Refining a Nanobody Against a Bacterial DUF86 Protein

The target is a bacterial DUF86 domain-containing protein: MSSKPRKWKFRLRHVLEAIDRIEAYTSGLTVDQMAADRQRLDAVVWNLTVIGEAVRHIPDTVVSSYPEVPWSQMRGIRNRIVHEYDRLDTDIIWNVVQNELPPLIPVLQRILLEAAE

The starting binder is a 126-residue nanobody: EVQLLESGGGLVQAGDSLRLSCAASGRTSSIYAMGWFRQAPGKEREFVAAISWFSGSTYYADSVKGRFTISRDNAKNTVYLQMNSLKPEDTAIYYCAASDKLLSPQPMRESDYDYWGQGTQVTVSS

Co-folded model of the target and the binder:
Amino acid sequence: MSSKPRKWKFRLRHVLEAIDRIEAYTSGLTVDQMAADRQRLDAVVWNLTVIGEAVRHIPDTVVSSYPEVPWSQMRGIRNRIVHEYDRLDTDIIWNVVQNELPPLIPVLQRILLEAAE
Amino acid sequence: EVQLLESGGGLVQAGDSLRLSCAASGRTSSIYAMGWFRQAPGKEREFVAAISWFSGSTYYADSVKGRFTISRDNAKNTVYLQMNSLKPEDTAIYYCAASDKLLSPQPMRESDYDYWGQGTQVTVSS
């Protein structure tokens, strides 16, 4: 290996991989089917925390360069799960999976292609 | 612990435009949605428009589609409501609202919003 990717680019790849895993775990299901499978639900919730943790390692210079990304809200997912786990219901998780994560994919992919080290 | 401050209300004539602003302060990293509700005299408060702070997706009541546009400025934690082609029926107190919940499917319900501004009056005369 002649070079290493920058650590923050790995963090964005971790976000995209977590989103991909969440999609794989929920594809073709209804919200009731996801809710009935506790192991699957726990895996989805875990990957939401992976997203939040990965974003915490993104440098401020990158954050300020891409203000269109909801960096603060992404970081807050981890804290919200840690502090409010008992108040998360499956309809809220389902809305995140179905409506909030997919629009981030092309934005994050563009950042990985455009950003210089 | 989120505080909301509305501005931009006023008296205008039918057909005019008006832009409302709502700035959030305090624990703003917990905000996942912001939006606008309105209450006309003698009526219940009704949904107008909302924007997801996470994805940027926008939602509108049927009565305002095509005339109102909601937008956001993440750096200022501010949401805007551009109101074009105003009608006397748009006369109401407009309330800014914010949610720290992950959003449920549409339409946005009043019960999903935990933080509320004091409201700003919009009056549209014929």

All structures and binding outcomes here come from a model, not from measurement. Numbering runs sequentially along each chain and follows no antibody scheme.

The site is largely helical. In the binder's CDR1, I31 and Y32 hydrogen-bond to target Q73. In CDR2, F54 lies against nonpolar target residues including M74, I77 and L104, while S52 and S55 hydrogen-bond to target E100. In CDR3, L102 rests on target I92 and V96, and the backbone bonds to target R80 and N95.

Round 1. Checked in silico, L103F looks like a wash, and the starting design remains the current lead. Both residues bond to target N95 through their backbone, which probably makes the side chain matter little.

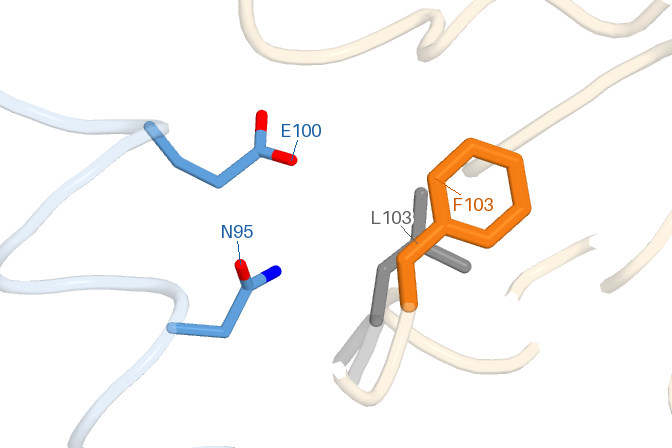
L103F near target N95 and E100, with the old side chain gray, the new one orange and target residues blue. Only one of the repeated predictions is pictured each time, with dashes for its possible hydrogen bonds; some don't hold up in repeat predictions, and the text doesn't count them.

Round 2. With F54Y, the complex is predicted to form far less readily. F54 contacts target Q73, M74, I77, E100, L101 and L104, but the variant cannot be placed reliably. Tyrosine's added hydroxyl may be too bulky or too polar for this largely hydrophobic patch.

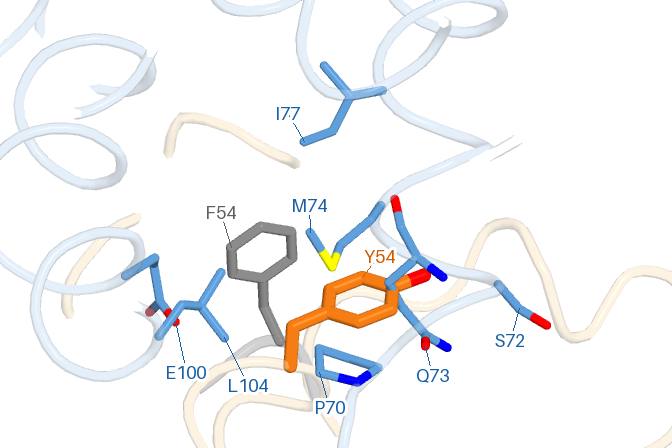
F54Y overlaid on the earlier pose, with target residues including Q73, M74, I77 and E100.

Round 3. The computed effect of S30P is improved target engagement. Serine at this CDR1 position only grazes target R80, whereas proline rests against target S72 and Q73, and its ring may also stiffen the loop. Binder L102 meanwhile trades target V96 for R80. This variant becomes the current lead.

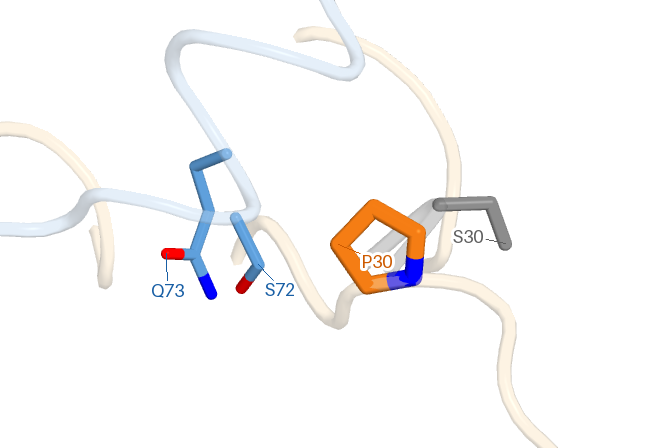
S30P beside target S72 and Q73.

Round 4. Modelled with the target, the F54L variant is seemingly a stronger binder, and the mutation is kept. Leucine retains target P70, Q73, I77 and E100 while giving up M74, L101 and L104. Elsewhere, binder S29 gains a hydrogen bond to target R80, binder W53 and N74 meet target Q73 and E68 respectively, and binder S55 loses its backbone bond to target E100. A smaller nonpolar side chain may let its neighbours settle closer.

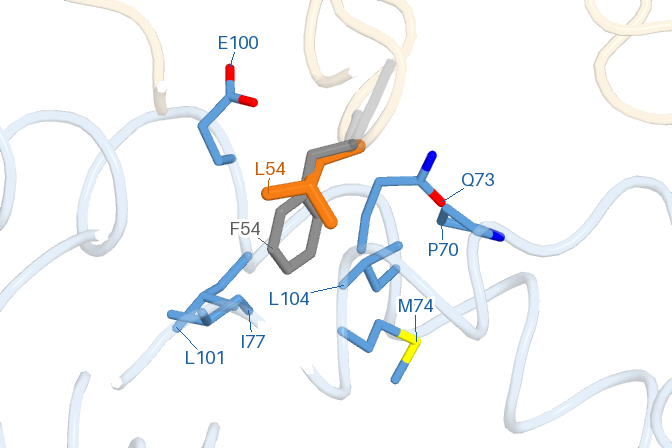
F54L among target P70, Q73, M74, I77, E100, L101 and L104.

Round 5. Under S104G, predicted binding holds level, so the current lead stays. Serine at this CDR3 position brushes target I92 and N95. Glycine makes a backbone hydrogen bond to N95, a gain perhaps offset by its flexibility.

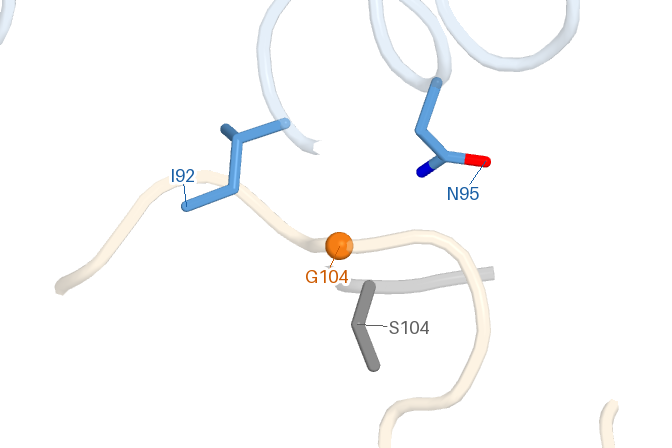
S104G beside target I92 and N95.

Round 6. S55N gives a far worse binder in the model. Serine hydrogen-bonds to target E100 and fits against E100 and P103; with asparagine, no dependable pose emerges. The longer amide probably cannot reproduce that close fit.

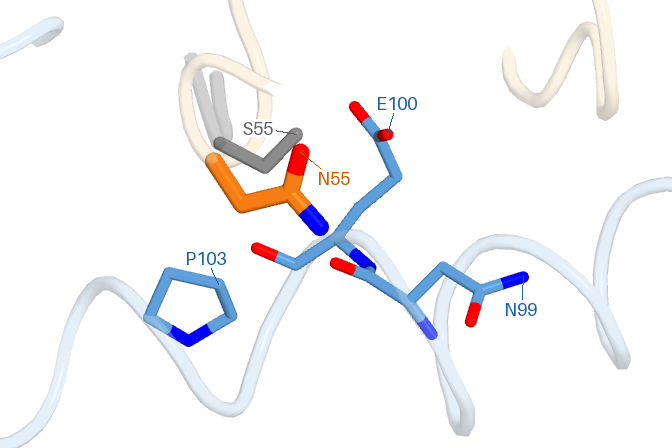
S55N overlaid on the earlier pose, with target N99, E100 and P103.

Round 7. In silico, Y32E looks like a severe downgrade. Tyrosine bonds to the backbone of target Q73 and lies against Q73 and R80, while the variant's placement is uncertain. Glutamate could in principle pair with that arginine, but charge apparently cannot replace the ring's broad surface and the hydroxyl's reach.

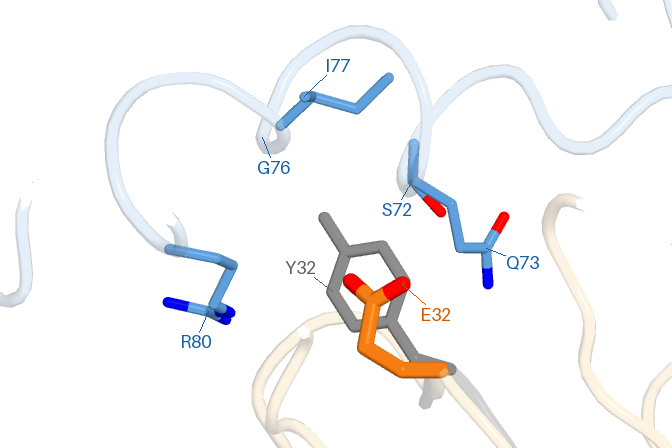
Y32E overlaid on the earlier pose, with target S72, Q73, G76, I77 and R80.

Round 8. With S104H, the complex is expected to form about as readily, and the current lead stands. Histidine, like serine, only skims target I92 and N95. Binder S55 regains its backbone bond to target E100 as binder S29 loses its bond to target R80, changes that may cancel.

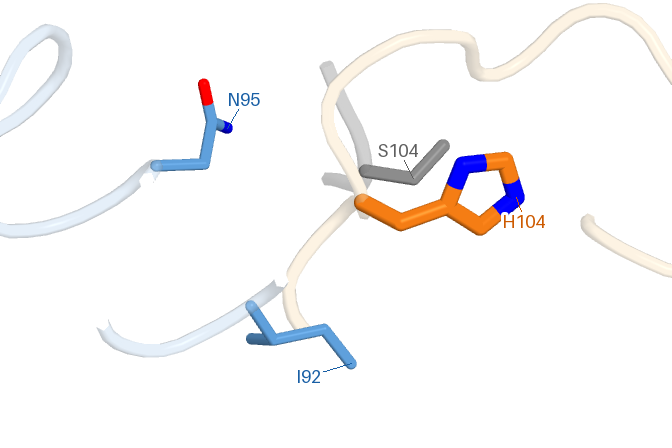
S104H beside target I92 and N95.

Round 9. L54E sharply reduces predicted engagement. Leucine contacts target P70, Q73, I77 and E100, but glutamate leaves the model without a convincing arrangement. The likely cost is burying a negative charge beside the target's acidic E100.

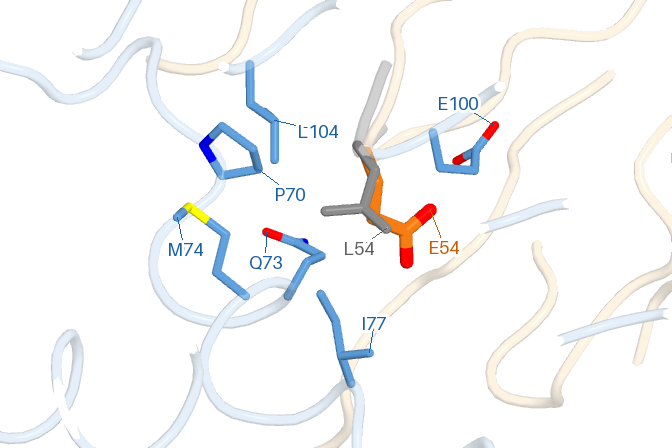
L54E overlaid on the earlier pose, with target residues including P70, Q73, I77 and E100.

Round 10. The modelled S55P variant is seemingly a much weaker binder, with no trustworthy pose. Proline has neither a hydroxyl nor a backbone NH to offer target E100, and it may also distort CDR2.

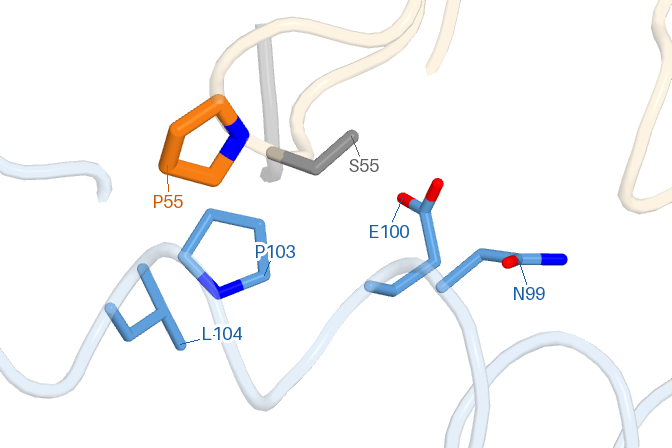
S55P overlaid on the earlier pose, with target N99, E100, P103 and L104.

Round 11. Under L102F, computed binding worsens. Phenylalanine keeps leucine's contacts with target R80, I81, I92 and V96 and adds I77 and E100. Binder S55 recovers its backbone bond, but binder framework residues N74 and A75 lose target E68 and P67. The larger ring may shift the nanobody, so added local contact need not help overall.

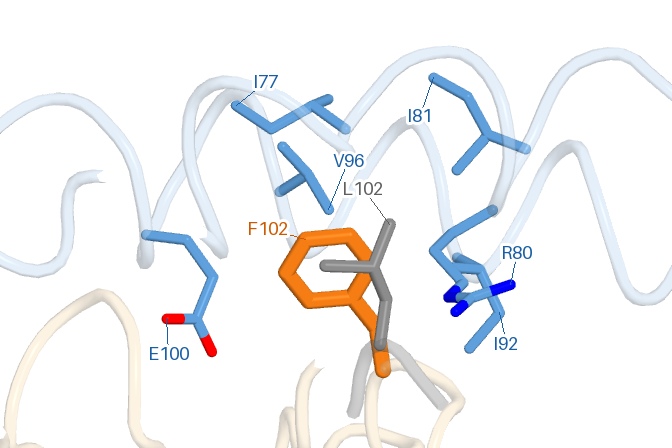
L102F among target I77, R80, I81, I92, V96 and E100.

Round 12. S104N yields a worse predicted binder. Its light contact moves from target I92 and N95 to D91 and I92, and binder S55 regains its backbone bond to target E100. These contacts do not readily explain the decline.

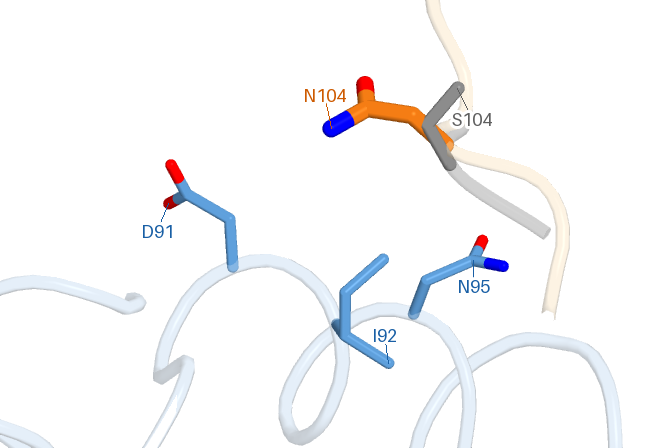
S104N near target D91, I92 and N95.

Round 13. Checked computationally, S104Y looks like a large downgrade. Where serine grazes target I92 and N95, tyrosine presses on D91, and binder S29 loses its bond to target R80. Histidine loses that bond too without penalty, so the approach to target D91, shared with asparagine, may be the more telling change.

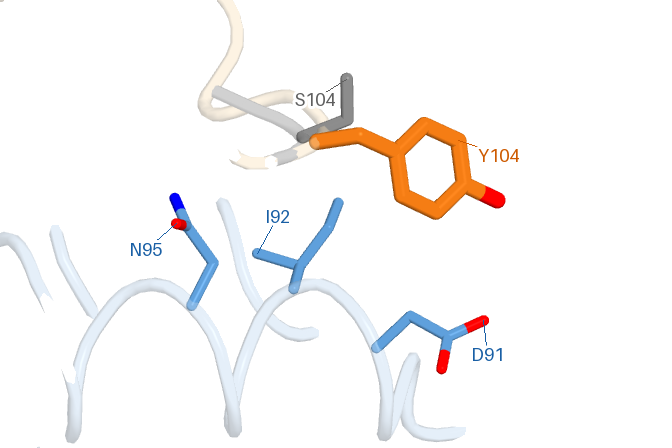
S104Y near target D91, I92 and N95.

Round 14. If the binder undergoes I31Y, the complex is predicted to form far less readily. Isoleucine bonds to target Q73 through its backbone, which alone does not explain why the variant lacks a reliable pose. The large ring may disturb the shape of CDR1.

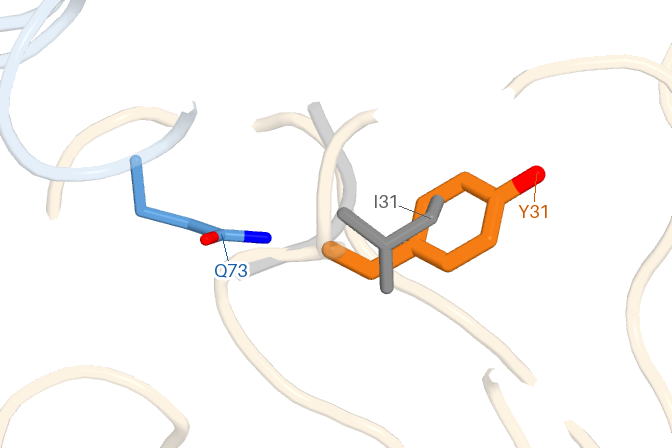
I31Y overlaid on the earlier pose, with target Q73.

Round 15. Y59N reduces modelled engagement relative to the current lead. This CDR2 tyrosine only brushes target E100, and asparagine makes no lasting contact. Binder S55 regains its backbone bond, while binder S29 loses target R80. The ring may support the loop indirectly.

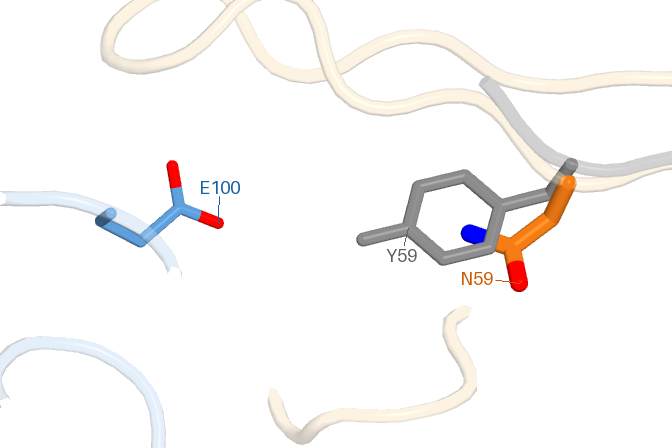
Y59N with target E100.

Round 16. Modelled in complex, the S57N variant is seemingly a stronger binder and becomes the current lead. Serine at this CDR2 position scarcely reaches target N99, whereas asparagine hydrogen-bonds to its backbone. The longer polar side chain plausibly bridges the gap.

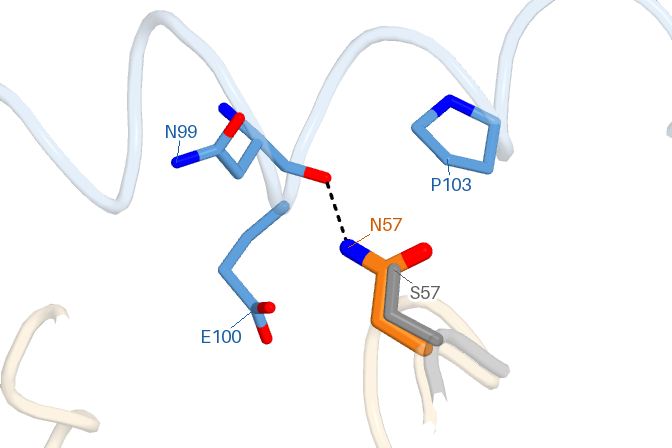
S57N beside target N99, E100 and P103.

Round 17. Under S55T, predicted binding worsens greatly, and the variant has no well-defined placement. Threonine keeps the hydroxyl that serine offers target E100, so its extra methyl group is the likely problem, perhaps crowding target E100 and P103.

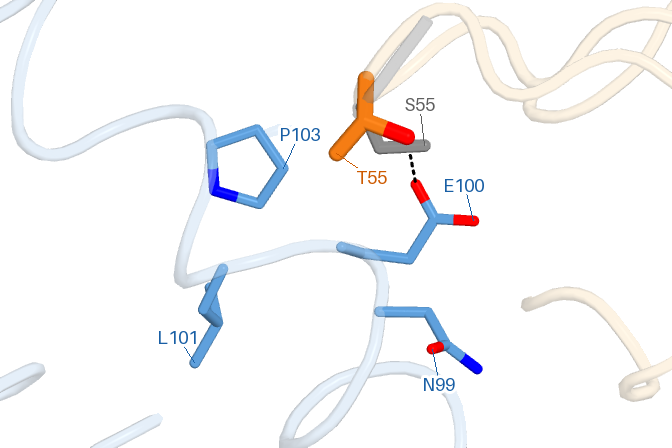
S55T overlaid on the earlier pose, with target N99, E100, L101 and P103.

The best design carries S30P, F54L and S57N, has a confidently modelled interface, and is predicted to bind far better than the start. Its sequence is: EVQLLESGGGLVQAGDSLRLSCAASGRTSPIYAMGWFRQAPGKEREFVAAISWLSGNTYYADSVKGRFTISRDNAKNTVYLQMNSLKPEDTAIYYCAASDKLLSPQPMRESDYDYWGQGTQVTVSS

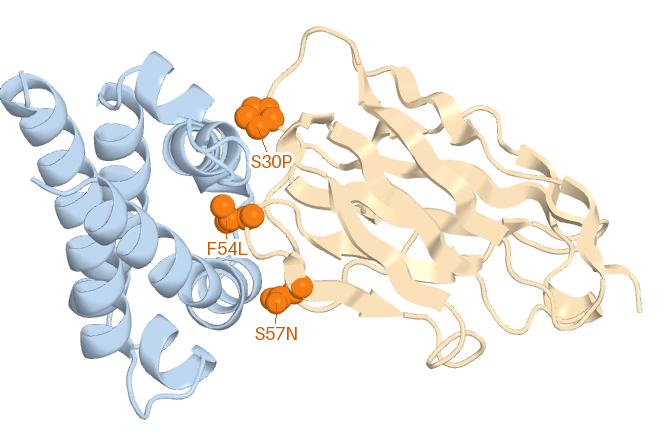
The final complex, with the target pale blue, the binder pale orange and the mutated side chains as orange spheres.

The predictions favor a CDR2 closely fitted around target E100. Binder S52 and S55 supply hydrogen bonds, and position 55 appears to need serine, since asparagine, proline and threonine all fare badly. Position 54 prefers nonpolar leucine to phenylalanine and rejects tyrosine and glutamate. Asparagine at 57 reaches the backbone of target N99, and tyrosine at 59 is worth keeping despite its slight contact.

In CDR1, the predictions favor proline at 30 against target S72 and Q73, isoleucine over tyrosine at 31, and tyrosine over an acid at 32, against target Q73 and R80. In CDR3, they favor leucine over phenylalanine at 102, against target R80, I92 and V96. Binder positions 103 and 104 meet target N95 through their backbones and allow some variation, but asparagine and tyrosine at 104, which both approach target D91, are best avoided.